The target is a WYL domain-containing protein from Burkholderiales.

Target sequence: MKTEITEAISQMVTIELRYSGYIRTVEPHAYGRDKSGEEILRCFQVSGGSESGEVTGWKLLKVADAYAIQRTKTKFSPRPEYRRNDRAMQFMFCQL

Starting binder sequence: QLTEEIEREFQEFLQFFQREIQQLEQQLQQAQQAGGAGNSQNRGAERALLERLRLLKRQMREMEDYFRRYLRQYRRRQQ

Structure prediction before any mutation:
Amino acid sequence: MKTEITEAISQMVTIELRYSGYIRTVEPHAYGRDKSGEEILRCFQVSGGSESGEVTGWKLLKVADAYAIQRTKTKFSPRPEYRRNDRAMQFMFCQL
Amino acid sequence: QLTEEIEREFQEFLQFFQREIQQLEQQLQQAQQAGGAGNSQNRGAERALLERLRLLKRQMREMEDYFRRYLRQYRRRQQ
């Protein structure tokens, strides 16, 4: 469990992280565990790269594959299409 | 062992939320004492603190519900 993610969600600040070889800046919305026990992060990517080539948009990241997770000072507001109680999460640690 | 790790994570999250809430409550008390009636800038700051505090308290309750549910489920398996 990553307290840096929980802090970012509760403070509504973006996270910079490295994932699959790309540096990304994301707006963290929900953090929890899926049915297999894997920690996952529902977030909106605002900049950086990705394997798919989509540099902006909703992502569901495996926290185990994320490195160098750091909060930034950039505030954000929840995206209007965000829905609470993400079905991907069997156990919700923190959400907006 | 697994139960102890989960309880440790719960206590860490609980302590994090409690510290944040206490810090915001102190800021709120200071804003209320300094502002008095009629100060619109202090009302904006107070409203922002109240909204943040409401969010943190909700987040803490949701996390508590998660751990309570998990512990109940675990205890059934022991019986």

All structures and outcomes here are computational predictions; nothing comes from an assay.

Is the predicted effect on affinity of Y to N at position 66 and Y to E at position 74 positive, negative, or null? Strongly positive. Both sit on the binder's second helix. N66 still lies against target F91, and its small amide adds a hydrogen bond to the backbone of target M92. Position 74 has no steady contact before or after. The new bond plausibly helps, though the substitutions are not tested separately. This mutant becomes the parent, the best design so far, on which new substitutions are made.

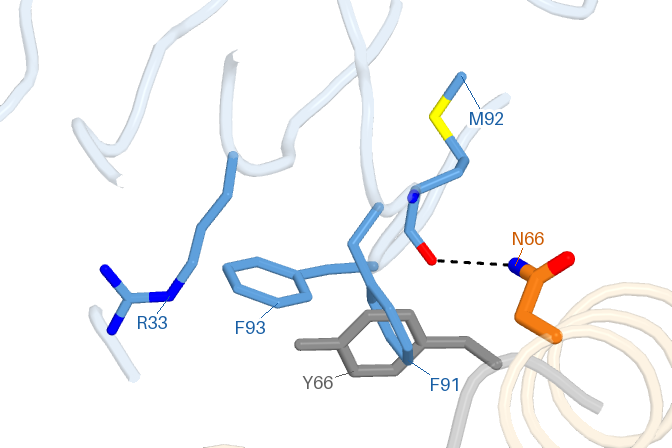
Y to N at position 66, with the old side chain gray, the new one orange, and target R33, F91, M92 and F93 blue. The close-ups each come from a single predicted structure, whose polar contacts are dashed; a bond that most other predictions lack is treated as absent in the text.

How does the mutant with L to I at position 56 and E to R at position 62 stack up against the parent on predicted binding? Far behind it. Binder L56 only grazes target S10, but E62 forms a salt bridge with target R84. The mutant cannot be placed confidently on the target. Bringing one arginine up to another is the likely problem, and the parent stays.

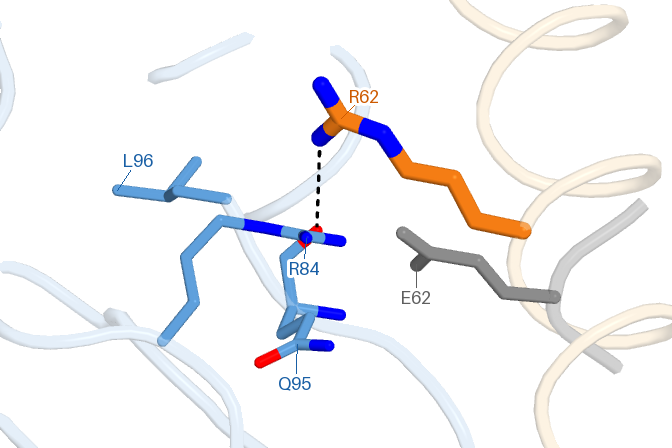
E to R at position 62, with target R84, Q95 and L96.

Would I to F at position 6, R to E at position 52 and Q to N at position 59 make the binder better? Probably, yes; predicted binding improves. On the first helix, F6 keeps the contact with target F91, now between two aromatic residues. E52 settles against target S10 and Q11, where arginine only brushed Q11. The shorter N59 gives up a hydrogen bond to target S10 but keeps its contact with target C94 and its bond to the Q95 backbone. All three carry forward.

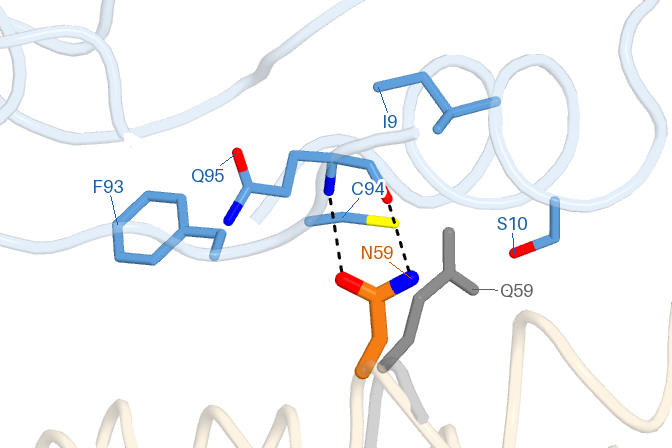
Q to N at position 59, with target I9, S10, F93, C94 and Q95.

Is the predicted effect of E to D at position 9, F to Y at position 10, Y to A at position 70 and Q to E at position 73 positive, negative, or null? Positive. Binder D9 keeps the salt bridge to target R33, adds contact with target F91, and no longer sits near the like charge of target E39. The shorter acid may therefore fit better. Y10 only skims F91, and positions 70 and 73 make no steady contact. This mutant is the new parent.

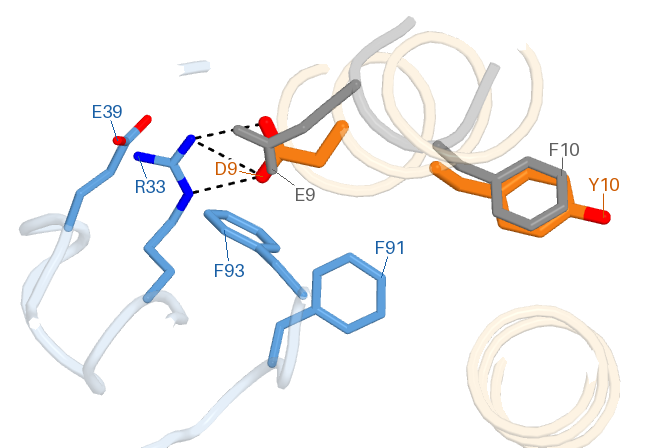
E to D at position 9 and F to Y at position 10, with target R33, E39, F91 and F93.

How does the mutant with F to L at position 16 and L to R at position 56 compare with the parent on predicted binding? Roughly level. The smaller L16 keeps target T3 and E7 but lets go of M1 and T6. R56 stays on target S10 and adds a salt bridge to E7. Gains and losses may cancel, and neither substitution is kept.

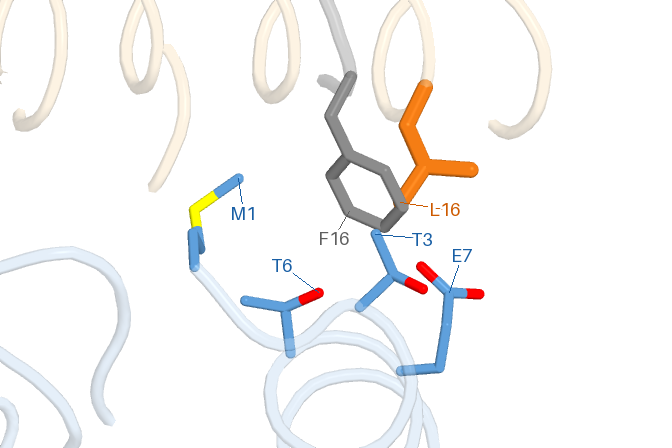
F to L at position 16, with target M1, T3, T6 and E7.

Would E to D at position 12, F to W at position 13 and E to D at position 20 improve the binder? Probably not; predicted binding looks much worse. D12 nearly loses target M1, and D20 remains near the like charge of target E7. W13 gains a hydrogen bond to the backbone of target F93 but loses target Y31. Tryptophan may be too bulky here, though the shortened acids could also be responsible. The parent stays.

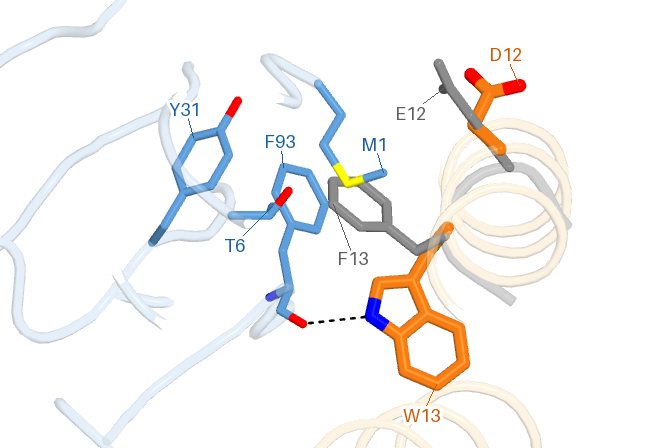
F to W at position 13 and E to D at position 12, with target M1, T6, Y31 and F93.

Is the predicted effect of E to Q at position 5 and L to I at position 55 positive, negative, or null? Positive. Q5 still rests on target R33, without the salt bridge, while I55 touches target S10 and M12 just as leucine did. Binder R58 gains contact with target R84. These contacts do not readily explain the improvement. Both substitutions carry forward.

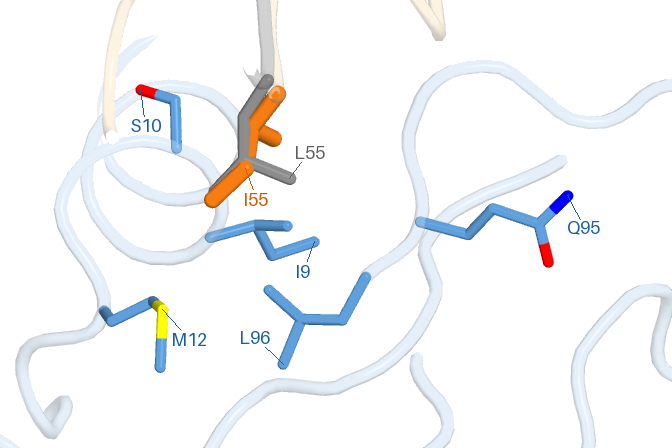
L to I at position 55, with target I9, S10, M12, Q95 and L96.

Where does the mutant with F to M at position 6, E to I at position 52, N to S at position 59 and E to K at position 62 stand on predicted binding? Far behind the parent, which stays. No reliable binding arrangement emerges. Isoleucine cannot make the hydrogen bond from binder E52 to target Q11, serine may fall short of the target Q95 backbone, and lysine reverses the charge facing target R84. Methionine also removes the ring beside target F91. Any of these could matter.

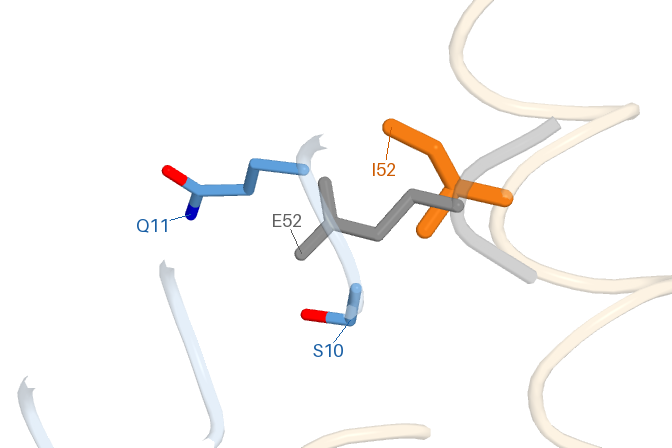
E to I at position 52, with the mutant laid onto the parent's pose beside target S10 and Q11.

Would Q to E at position 5, F to Y at position 6 and N to Q at position 59 make the binder better? Probably not; the prediction is much worse, with no dependable placement. Binder E5 and Q59 both occur in earlier parents, so suspicion falls on Y6, whose hydroxyl may fit poorly near target F91. The two reversions could still contribute. None is kept.

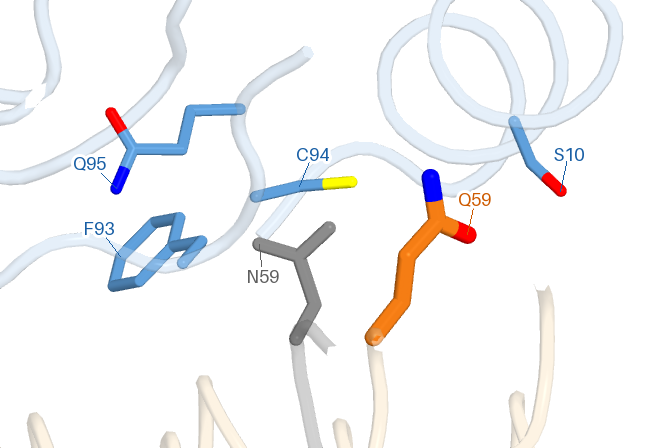
N to Q at position 59, with target S10, F93, C94 and Q95.

Is the predicted effect of D to V at position 9, F to L at position 13, E to Y at position 20 and E to H at position 52 positive, negative, or null? Strongly negative. The mutant's position on the target is uncertain. Valine cannot form a salt bridge with target R33, and the glutamate bonded to target Q11 is gone. Position 13 loses its ring beside target Y31 and F93. Removing the acid near target E7 does not rescue the combination, and the parent stays.

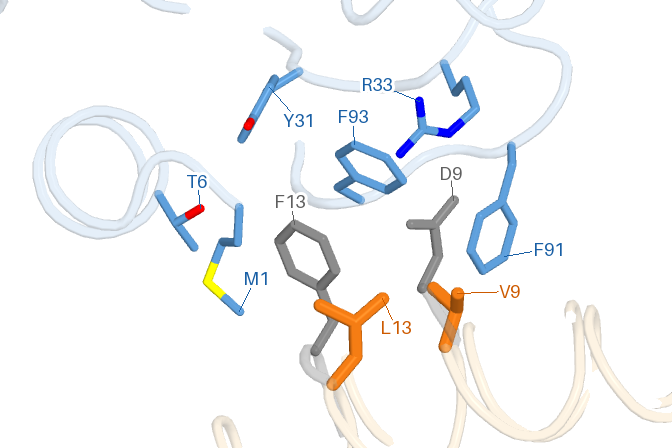
F to L at position 13 and D to V at position 9, laid onto the parent's pose with target M1, T6, Y31, R33, F91 and F93.

How does the mutant with F to I at position 6, F to M at position 13, F to K at position 17 and E to A at position 52 stack up on predicted binding? Far behind the parent, with no trustworthy pose. The first helix loses rings that meet target F91, Y31, F93 and C94, and K17 brings a charge to a nonpolar contact. Alanine also removes the side chain that bonds to target Q11. The blame cannot be divided, and nothing carries forward.

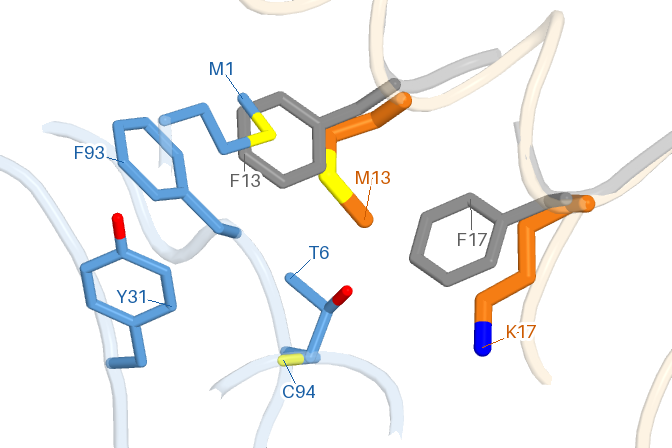
F to M at position 13 and F to K at position 17, with target M1, T6, Y31, F93 and C94.

Would F to L at position 16, A to D at position 48 and M to L at position 63 improve the binder? Probably, yes; predicted binding is stronger. L16 touches target T3 and T6, giving up M1 and E7. D48 barely reaches target K75, and L63 keeps target F91 but leaves F93. Elsewhere, binder L2, F13 and F17 gain target K35, K2 and T6, respectively. L16 brought no gain when paired with R56, so the benefit may come from its companions or from a general resettling. This mutant becomes the parent.

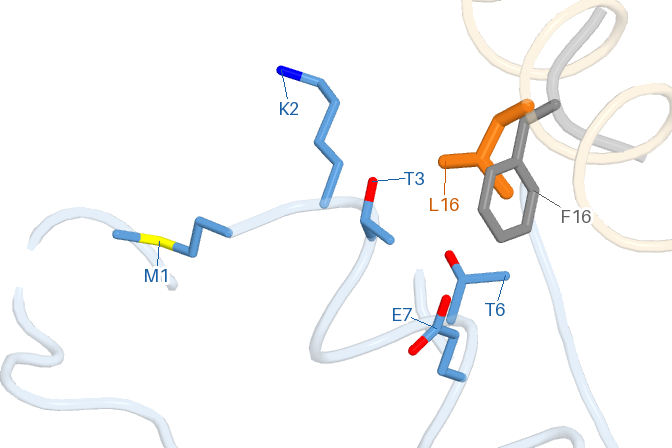
F to L at position 16, with target M1, K2, T3, T6 and E7.

Is the predicted effect of F to L at position 17, N to Q at position 59, E to A at position 62 and E to S at position 74 positive, negative, or null? Strongly negative. L17 loses target T6 and C94. Q59 bonds to target S10 instead of holding C94 and the Q95 backbone. A62 forfeits the salt bridge to target R84, and S74 drops a hydrogen bond that the parent's E74 makes to target Q90. Both helices appear to loosen, and the parent stays.

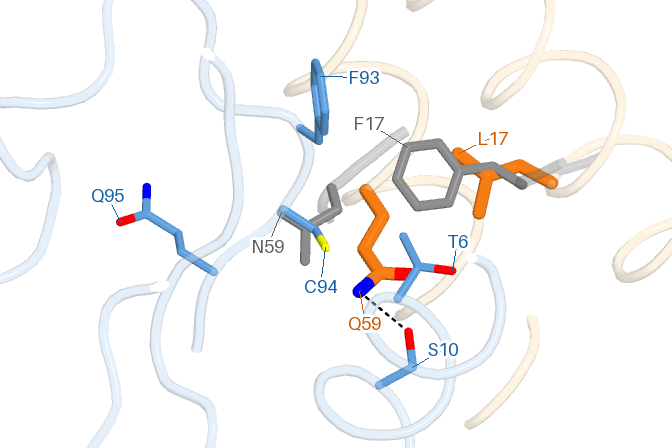
N to Q at position 59 and F to L at position 17, with target T6, S10, F93, C94 and Q95.

How does the mutant with L to F at position 56 and E to L at position 62 compare on predicted binding? Far behind the parent, so it is dropped. F56 extends from target S10 to T6 and E7, while L62 trades the salt bridge with target R84 for contact with Q95. Every mutant lacking binder E62 fares badly, which suggests that this charge pair matters more than added packing, although it is never changed alone.

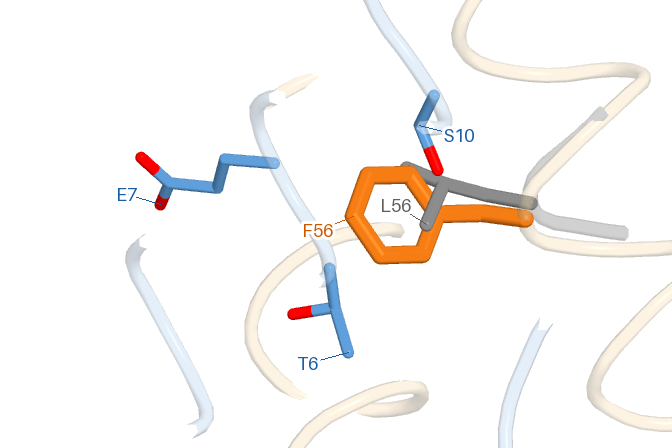
L to F at position 56, with target T6, E7 and S10.

Would Q to R at position 23, I to L at position 55 and F to L at position 67 make the binder better? Probably not; predicted binding looks much worse. The binder shifts on the target, with R23 against the like charge of target K62. L55 loses target S10 and M12, and L67 loses target F91. Leucine at 55 made those contacts in an earlier parent, so their loss may follow from the shift rather than cause it. The parent stays.

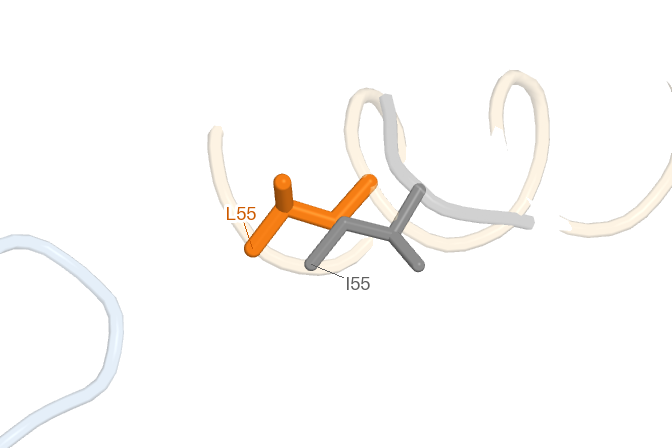
I to L at position 55, with the old binder laid onto the new pose and no target residue close enough to draw.

Is the predicted effect of F to L at position 13 and G to Q at position 44 positive, negative, or null? About null. L13 keeps target F93 and exchanges K2 and Y31 for M1, while position 44 has no steady contact either way. Binder F17 also loses target T6 and C94. Leucine seems an adequate nonpolar replacement at 13, so the earlier setback involving it probably owes more to the accompanying substitutions. The parent stays.

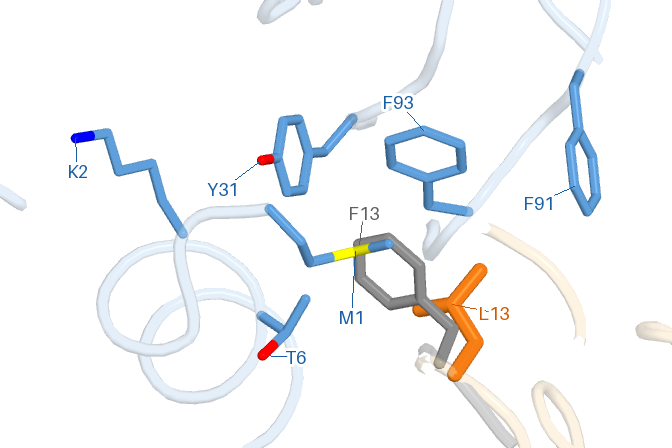
F to L at position 13, with target M1, K2, T6, Y31, F91 and F93.

How does the mutant with F to L at position 13, R to Q at position 43 and E to Q at position 51 stack up on predicted binding? Roughly level with the parent, which stays. L13 again lies on target M1 and F93, and position 43 makes no steady contact. Q51 touches target M12 as glutamate did, suggesting that this contact needs no charge.

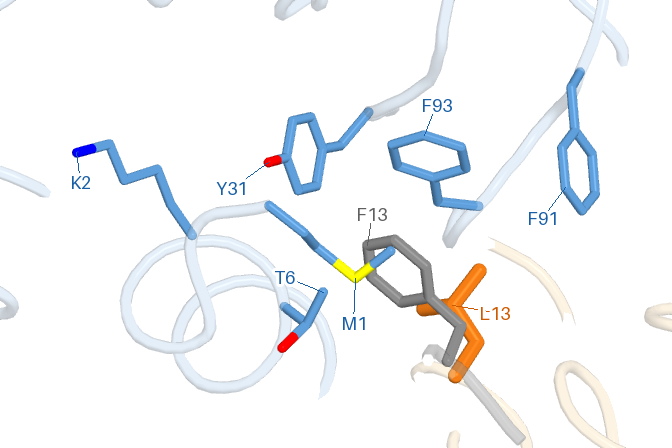
F to L at position 13, shown beside target M1, K2, T6, Y31, F91 and F93.

Would F to L at both positions 13 and 67 improve the binder? Probably not; predicted binding looks unchanged, and neither is kept. L13 meets target M1 and F93, and this time L67 holds on to target F91. A ring seems optional at 67, which points toward R23 or L55 as the source of the earlier shift.

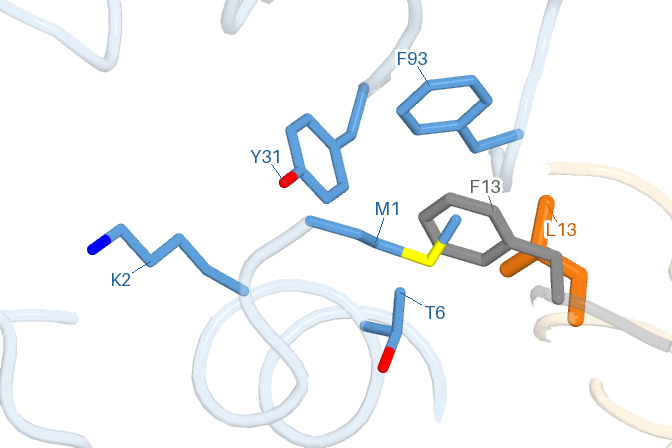
F to L at position 13, with target M1, K2, T6, Y31 and F93.

Is the predicted effect of F to L at position 13, R to Q at position 69 and L to M at position 71 positive, negative, or null? About null. L13 once more keeps target F93 while trading K2 and Y31 for M1. Positions 69 and 71 have no steady target contact before or after, which may explain why changing them appears to matter little. The parent stays.

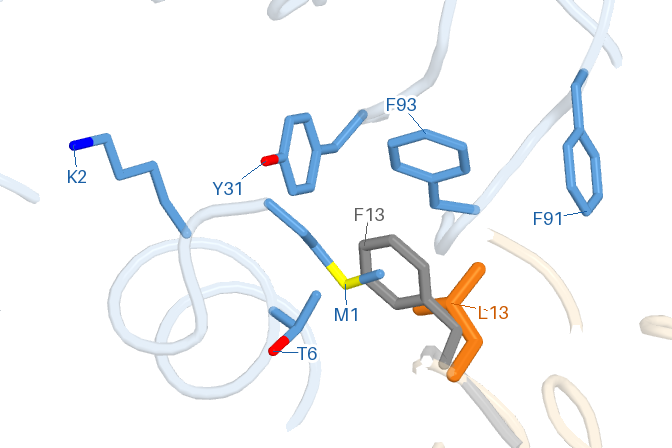
F to L at position 13, alongside target M1, K2, T6, Y31, F91 and F93.

The best design overall is the parent formed by adding L16, D48 and L63 to the earlier retained substitutions. It is predicted to bind far better than the starting binder, with a confidently modelled interface.

Final binder sequence: QLTEQFERDYQEFLQLFQREIQQLEQQLQQAQQAGGAGNSQNRGAERDLLEELRILKRNMRELEDNFRRALREERRRQQ

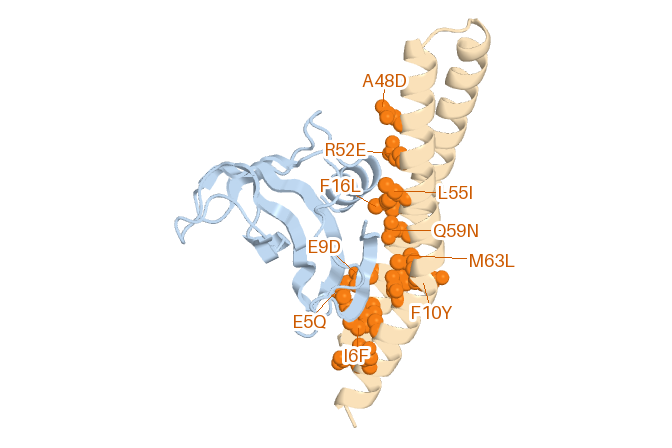
The final complex, with the target pale blue, the binder pale orange, and side chains that differ from the start as orange spheres.

The predictions favor a binder that covers target F91, F93 and C94 with mostly nonpolar side chains, although all the evidence comes from combined substitutions. Binder F6, Y10, L63 and F67 surround target F91, F13 meets F93, and F17 meets C94. Leucine appears acceptable at 13 and 67, while phenylalanine remains the best-supported choice at 6 and 17. Binder L16 covers target T3 and T6, and I55 covers S10 and M12.

Around this packing, the predictions favor acids facing the target's arginines: binder D9 for R33 and E62 for R84. They also favor short amides that reach exposed target backbone, N59 for Q95 and N66 for M92, along with glutamates at 52 and 74 that bond to target Q11 and Q90. They argue most consistently against replacing binder E62 or E52, and more tentatively against Y6, W13, R23 or changes to N59. An added salt bridge or extra packing does not by itself ensure better predicted binding.